# Side-chain replacements in a minibinder for the glycine cleavage system H protein

The surface this binder covers on the glycine cleavage system H protein from Actinomycetes is largely acidic. Strands and nearby loops present a tyrosine and several valines among glutamates, and a short helical stretch alongside adds aspartates, a proline and a lysine. The 64-residue minibinder meets this surface with two helices.

Target sequence: MSWPGPPTTKGASVYPNDRKYSPDHEWLKEGAPSRVGITAYAATSLDEAVYVELPQVGAVVTAGVACGEIESVKSVSDLVAPASGTVTAVNDSVVDDPKLATDDPHGEGWLYEIEVTTTDDALMDAPAYESFVAELQ

Starting binder sequence: VDEEEKRELLRVFRRILRRRLRKTGRSKEDVVREFMRQVYKYLIRHGYSDDEIEEMYRYLMEVL

Modelled complex:
């Protein structure tokens, strides 16, 4: 019996299926309220965030329009809203330590919450986003 | 802490702060204080003391 080789054990997709993803590498998890964060792709590109500028609570943001920034020593990235709506909360843990946004981008590193009026037409599900990112390589 | 590494980091911090100051209506003092609060844990993790961090704050206030 020949040895079958080591299994390819990529676990579940890095990109959770419970949310949508923008071409600007942000995710929108719909709920009451909806949440926004950066993707693992963006987090890897930044390495370690050192500064964030999040939209203020009560601000109106527009899908596809820059509403903030996330910066590392290596690079700067605009935060481009994946949805139009009113910001209802910001993640104080990320404001207190921006590293969290790049350490756990899909979990505790979420950026802000929003009451959505309209979503970005370009939002992708997880499989589509994974293919999108693979083509950037 | 290596003085050349510190100078390079301060150049990056000045770049970030200048961009923020162009975009905001907030005072320089408020912007720099918020920035230094956000980077504080990064600086501690990279071996900077509280005294060095305060020196970096004063430097940034002076050159911006």
């Amino acid at each position: 019996m020949s040895w079958p080789g080591p299994p390819t054990t990529k676990g579940a997709s890095v990109y959770p299926n419970d949310r949508k993803y923008s071409p600007d590498h942000e995710w929108l998890k719909e709920g009451a309220p909806s949440r926004v964060g950066i993707t693992a792709y963006a987090a890897t590109s930044l390495d370690e965030a050192v500064y964030v500028e999040l939209p203020q609570v009560g601000a109106v943001v527009t899908a596809g329009v820059a509403c903030g920034e996330i910066e590392s020593v290596k690079s700067v990235s605009d935060l481009v809203a994946p949805a139009s709506g009113t910001v209802t909360a910001v993640n104080d843990s990320v404001v207190d330590d921006p590293k969290l946004a790049t350490d756990d981008p899909h979990g505790e590193g979420w950026l802000y919450e929003i009451e959505v009026t309209t979503t970005d037409d370009a939002l992708m599900d997880a499989p589509a986003y994974e293919s999108f990112v693979a083509e950037l390589q | 802490v290596d003085e050349e590494e510190k100078r390079e980091l301060l150049r990056v911090f000045r770049r970030i702060l200048r961009r923020r100051l162009r975009k905001t209506g907030r005072s320089k003092e408020d912007v720099v204080r918020e920035f230094m609060r956000q980077v504080y844990k990064y600086l501690i993790r990279h071996g900077y003391s509280d005294d060095e961090i305060e020196e970096m704050y004063r430097y940034l206030m002076e050159v911006l």

All structures and binding outcomes here come from computation, and none has been measured. Each variant is built from and compared with the best design so far, called the template. Replacements are always in the binder.

## 1. Tyr42→Asp

Predicted binding is far weaker with Tyr42→Asp. In the template, this helix 2 tyrosine lies against the target's Glu48, Val50 and Val73. The variant cannot be placed reliably on the target, so its contacts are unknown. Aspartate probably covers the valines poorly while bringing negative charge close to Glu48.

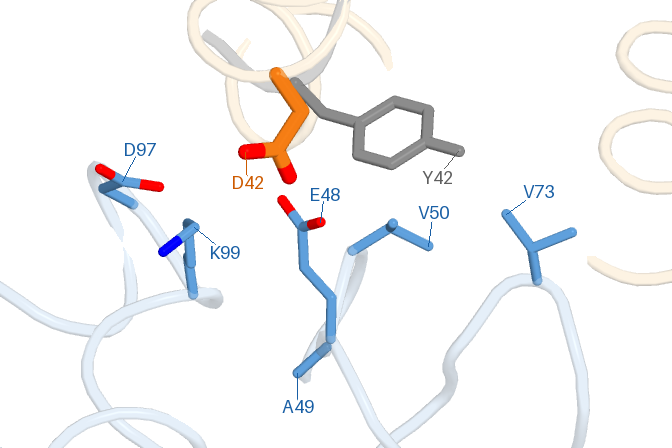
Tyr42→Asp overlaid on the template's pose near target Glu48, Val50 and Val73, with the old side chain gray, the new one orange and target residues blue. These views use one predicted model apiece and draw its polar contacts as dashes; the text counts only contacts that most of the models share.

## 2. Tyr42→Trp

Tyr42→Trp brings a large predicted loss, again with no trustworthy binding arrangement. Aromatic character alone is evidently not enough. The larger indole may not fit the space tyrosine occupies between the target's Glu48, Val50 and Val73.

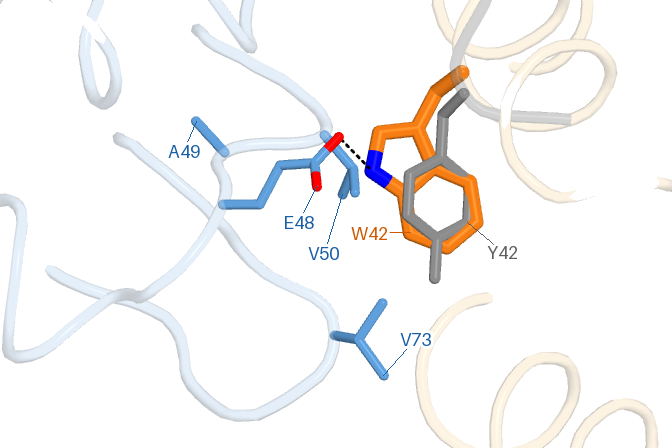
Tyr42→Trp with target Glu48, Ala49, Val50 and Val73.

## 3. Arg20→Gln

With Arg20→Gln, predicted affinity rises. The helix 1 arginine forms a salt bridge with the target's Glu53. Glutamine instead rests against Tyr51 and hydrogen-bonds to Tyr51, Glu69 and Glu71, while the binder's Lys23 picks up a salt bridge to Glu53. Engaging this tyrosine and glutamate cluster seems to outweigh the lost charge. This variant becomes the template.

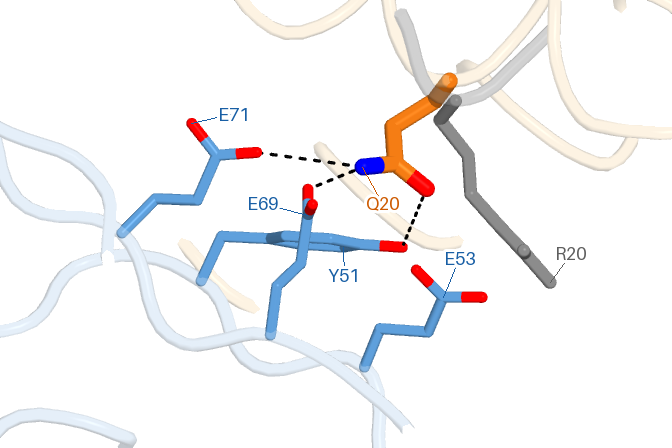
Arg20→Gln with target Tyr51, Glu53, Glu69 and Glu71.

## 4. Val39→Ala + Lys41→Phe

The helix 2 pair Val39→Ala + Lys41→Phe gives a predicted gain. Alanine only grazes the target's Val50, which valine contacts more fully. Phenylalanine gives up lysine's salt bridge to Asp96 but still lies against Asp97. Nearby, the binder's Arg37 gains a hydrogen bond to the backbone of target Val95, and its Arg45 moves close to the similarly charged Lys99.

These mixed changes offer no clear explanation, and neither replacement can be credited alone. Both are carried forward.

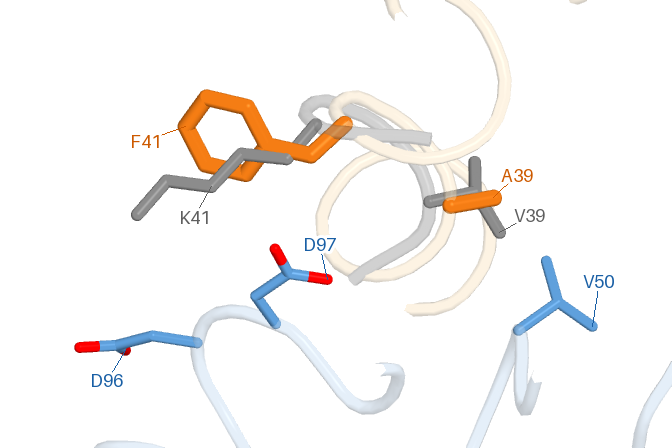
Val39→Ala + Lys41→Phe with target Val50, Asp96 and Asp97.

## 5. Gln38→Phe

Predicted affinity falls steeply with Gln38→Phe. From helix 2, glutamine contacts the target's Tyr51 and Pro98 and hydrogen-bonds to the backbone of Val52. No dependable complex emerges for the variant. A phenyl ring cannot make that hydrogen bond, and it may also be too bulky for the site.

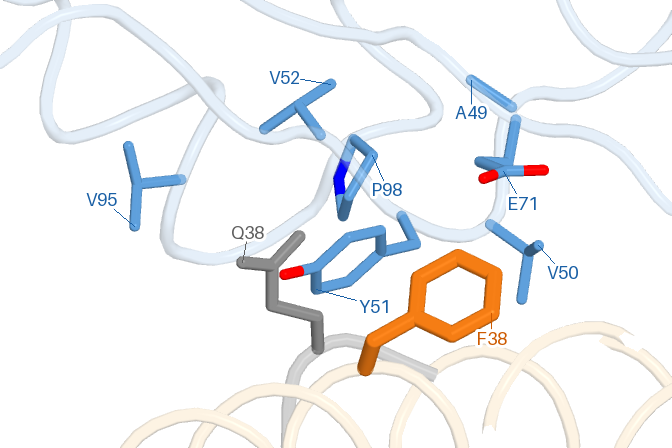
Gln38→Phe overlaid on the template's pose, with target residues including Tyr51, Val52 and Pro98.

## 6. Lys23→Asn

Lys23→Asn leaves predicted binding about the same. The helix 1 lysine pairs with the target's Glu69, whereas asparagine makes no lasting contact, and the binder's Gln20 also loses its hydrogen bond to Glu69. These links to Glu69 therefore appear dispensable here, perhaps because water competes well for them. The template keeps lysine.

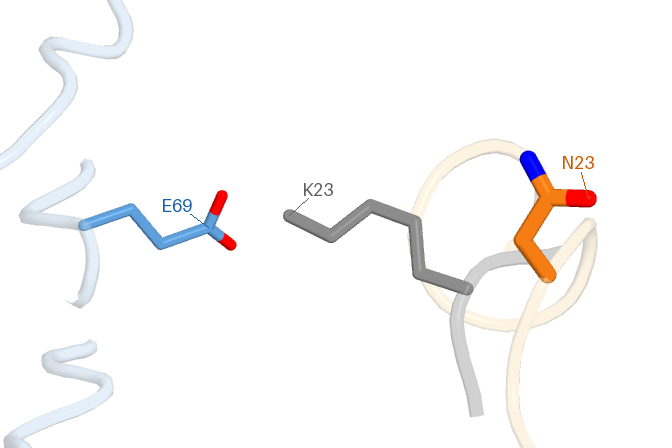
Lys23→Asn with target Glu69.

## 7. Phe13→Ile

The Phe13→Ile variant ranks lower. Neither side chain at this helix 1 position touches the target consistently, so direct contacts do not explain the result. One possibility is that the ring helps position the binder's helices.

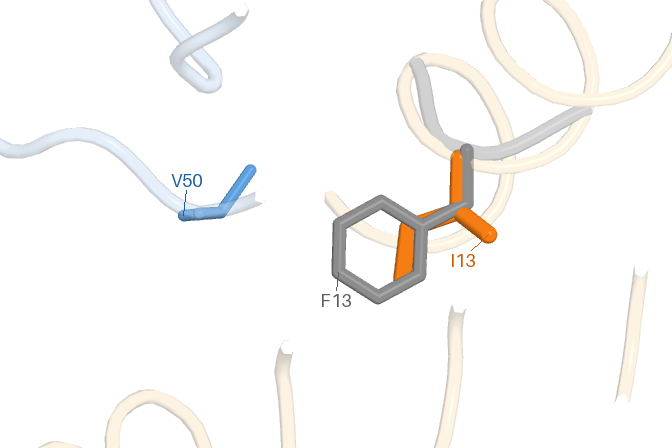
Phe13→Ile with target Val50.

## 8. Phe13→Leu

Phe13→Leu also produces a predicted loss. Leucine likewise stays out of regular contact with the target, and a new hydrogen bond from the binder's His46 to target Glu48 does not compensate. Leucine suits helices better than isoleucine does, so the shared loss points tentatively to the missing ring. Phe13 stays.

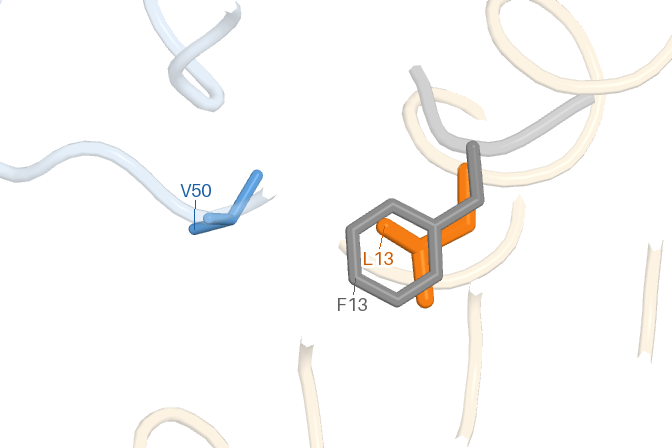
Phe13→Leu with target Val50.

## 9. Phe35→Tyr

Predicted binding weakens with Phe35→Tyr. Both rings sit against the target's Tyr51 from helix 2, so the contacts show no obvious cause. The added hydroxyl may be partly buried without a good hydrogen-bonding partner, which would carry a desolvation cost.

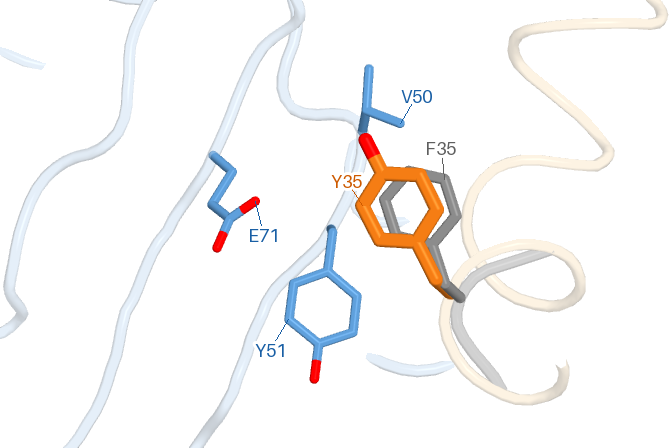
Phe35→Tyr with target Val50, Tyr51 and Glu71.

## 10. Val12→Ala

Val12→Ala ranks about level with the template. The smaller helix 1 side chain still reaches the target's Val73, and the binder's Arg15 gains a hydrogen bond to that residue's backbone. A methyl group seems sufficient here, possibly helped by the new bond, but the template retains valine.

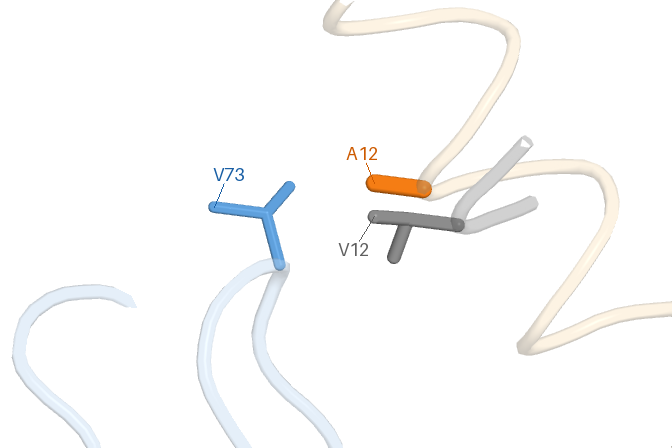
Val12→Ala with target Val73.

## 11. Gln20→Lys

Predicted binding is stronger with Gln20→Lys. Lysine preserves the contact with the target's Tyr51, turns the hydrogen bonds to Glu69 and Glu71 into salt bridges, and pairs with Glu53 as well.

Charge alone cannot be the reason, since the original arginine ranks below glutamine. More likely, lysine combines a positive charge with a slender chain that can lie along Tyr51 and reach the glutamates beside it. Lys20 joins the template.

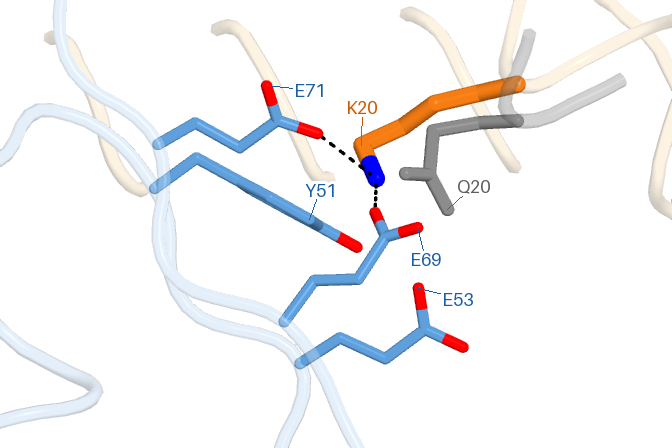
Gln20→Lys with target Tyr51, Glu53, Glu69 and Glu71.

## 12. Tyr42→Thr

Tyr42→Thr ranks far lower. Threonine hydrogen-bonds to the target's Glu48 and still touches Val50, but it loses tyrosine's contact with Val73. Taken with the aspartate and tryptophan variants, this suggests a site that needs a ring long enough to span both valines, with little room for anything larger.

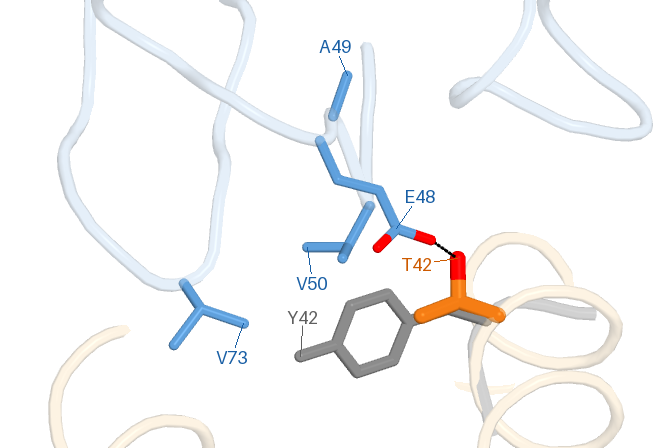
Tyr42→Thr with target Glu48, Ala49, Val50 and Val73.

## 13. Ile16→Thr

Predicted affinity drops with Ile16→Thr. In the current template, this helix 1 isoleucine only brushes the target's Glu71 and Ser72, and threonine retains just a faint contact with Glu71. The contact change is small, but a shorter, more polar side chain plausibly fills the space less well.

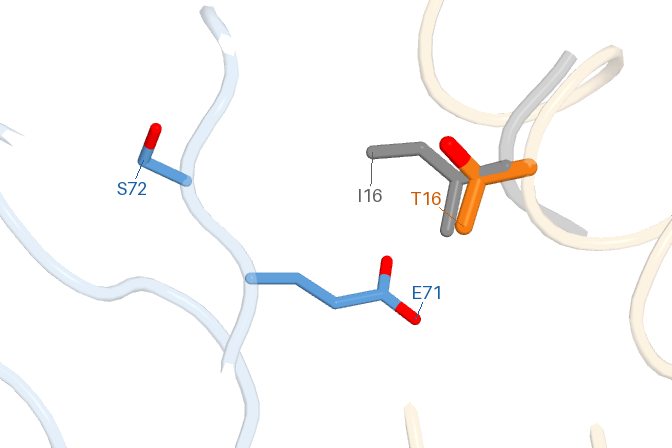
Ile16→Thr with target Glu71 and Ser72.

## 14. Arg45→Trp

A large predicted loss follows Arg45→Trp. The helix 2 arginine forms salt bridges with the target's Glu48 and Asp97 while lying against Lys99. Tryptophan keeps only the Lys99 contact. Although it removes the close approach of like charges, the lost salt bridges appear to matter much more.

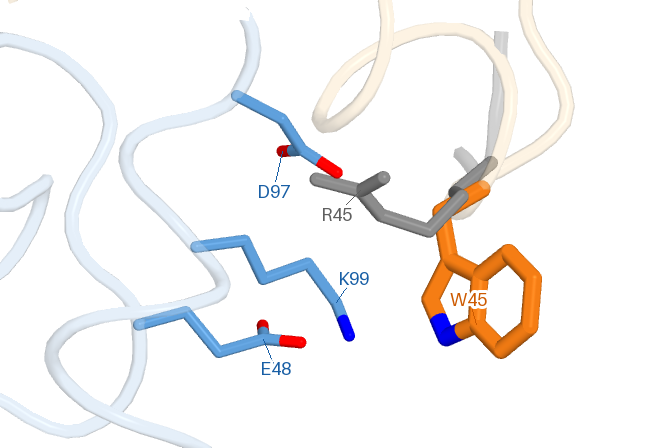
Arg45→Trp with target Glu48, Asp97 and Lys99.

## 15. Val12→Phe

The Val12→Phe variant ranks below the template. The ring touches the target's Ser72 as well as Val73, and the binder's Ile16 settles against Glu71, so the added contacts do not account for the loss. Since alanine is tolerated here, a bulky ring may sit awkwardly against this target loop.

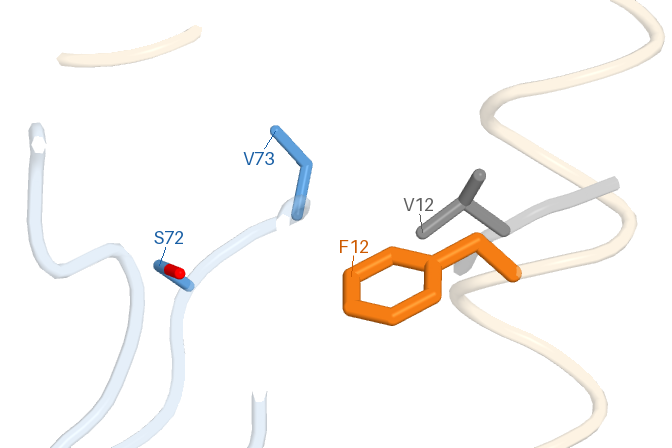
Val12→Phe with target Ser72 and Val73.

## 16. Arg45→Leu

Arg45→Leu makes predicted binding much weaker. Like tryptophan, leucine touches the target's Lys99 but cannot pair with Glu48 or Asp97. A new contact between the binder's Arg19 and target Val76 does not make up the difference. Similar losses with hydrophobic residues of quite different size suggest that the position depends on arginine's charged group.

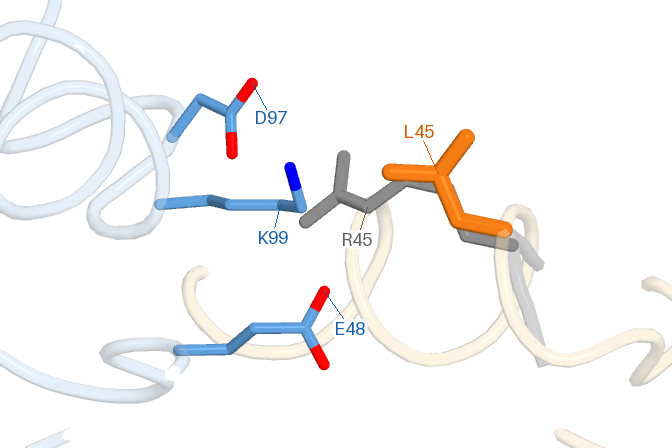
Arg45→Leu with target Glu48, Asp97 and Lys99.

## 17. Leu9→Asn

With Leu9→Asn, predicted affinity falls. In the template, this helix 1 leucine rests against the target's Val73, which asparagine hardly reaches. A polar amide is a poor partner for valine, and asparagine is also less favorable in a helix, so either effect could contribute.

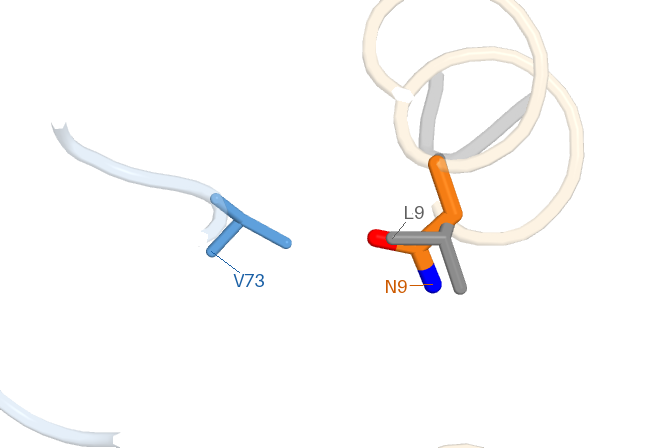
Leu9→Asn with target Val73.

## 18. Phe41→Glu

Predicted binding is far weaker for Phe41→Glu. Glutamate remains against the target's Asp97, but now places a negative charge beside it. Repulsion is the likely cause, as both the original lysine and phenylalanine occupy this spot without that conflict. The binder's Arg19 again gains contact with target Val76, without rescuing the variant.

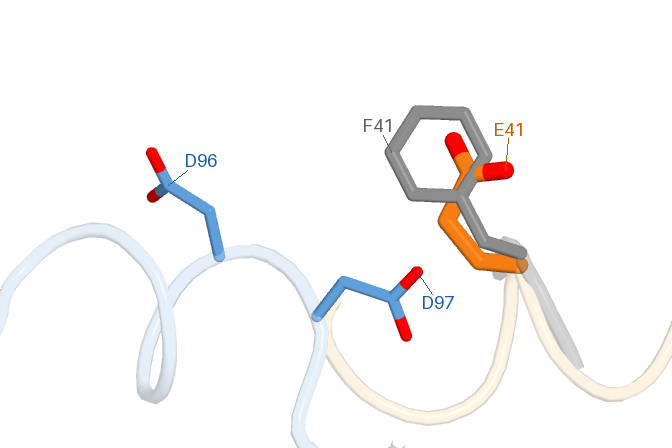
Phe41→Glu with target Asp96 and Asp97.

## 19. Ile16→Met

Ile16→Met yields a predicted gain. Where isoleucine only skims the target's Glu71 and Ser72, methionine makes solid contact with Glu71. The binder's Arg19 also comes to rest against target Val76, while its Lys20 loses the salt bridges to Glu53 and Glu69 but keeps the one to Glu71.

Given the loss with threonine, a longer, flexible, nonpolar chain seems to fill this space best. Met16 is carried forward.

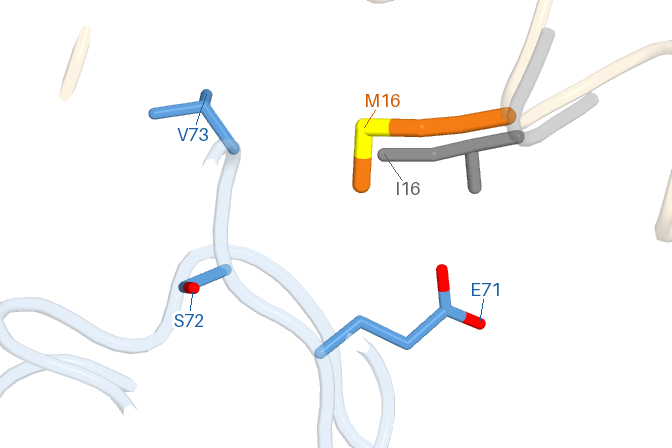
Ile16→Met with target Glu71, Ser72 and Val73.

## The final design and what the target favors

The best design overall carries Ile16→Met + Arg20→Lys + Val39→Ala + Lys41→Phe. Its predicted binding is far stronger than that of the starting binder, and its interface is modelled with confidence.

Final binder sequence: VDEEEKRELLRVFRRMLRRKLRKTGRSKEDVVREFMRQAYFYLIRHGYSDDEIEEMYRYLMEVL

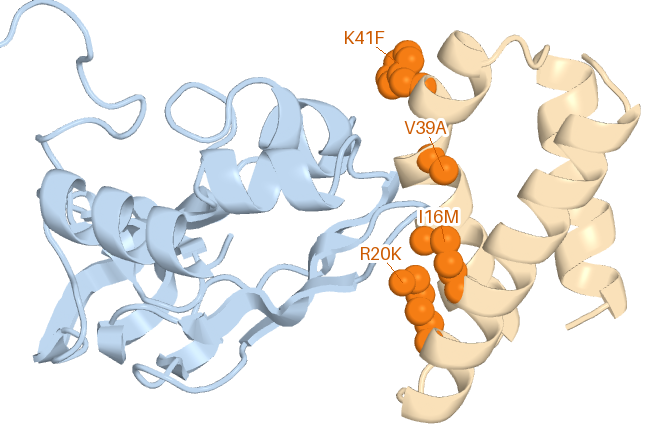
The final complex, with the target pale blue, the binder pale orange and side chains that differ from the start shown as orange spheres.

The predictions favor keeping the central contacts of helix 2. The binder's Tyr42 spans target Glu48, Val50 and Val73, and every alternative tried, smaller or larger, ranks far lower. Gln38 supplies an amide for the backbone of target Val52, and Arg45 supplies a positive charge for Glu48 and Asp97. The binder's Phe35 is preferred over tyrosine against target Tyr51. Ala39 and Phe41 are favored as a pair, though their separate contributions are unknown.

On helix 1, the predictions favor a slender, positively charged Lys20 reaching target Tyr51 and Glu71, with a long, nonpolar Met16 beside it. Target Val73 is best served by the binder's hydrophobic Leu9 and a small residue at position 12. Phe13, which touches target Val50 in the final model, is preferred over isoleucine or leucine. The binder's Arg19 pairs with target Glu69 and Glu71 but is never varied, while the salt bridge from Lys23 appears optional.

The changes to avoid, according to these predictions, are acidic residues at binder positions 41 and 42, hydrophobic substitutes for Gln38 or Arg45, a bulky ring at position 12, and short polar side chains at positions 9 and 16.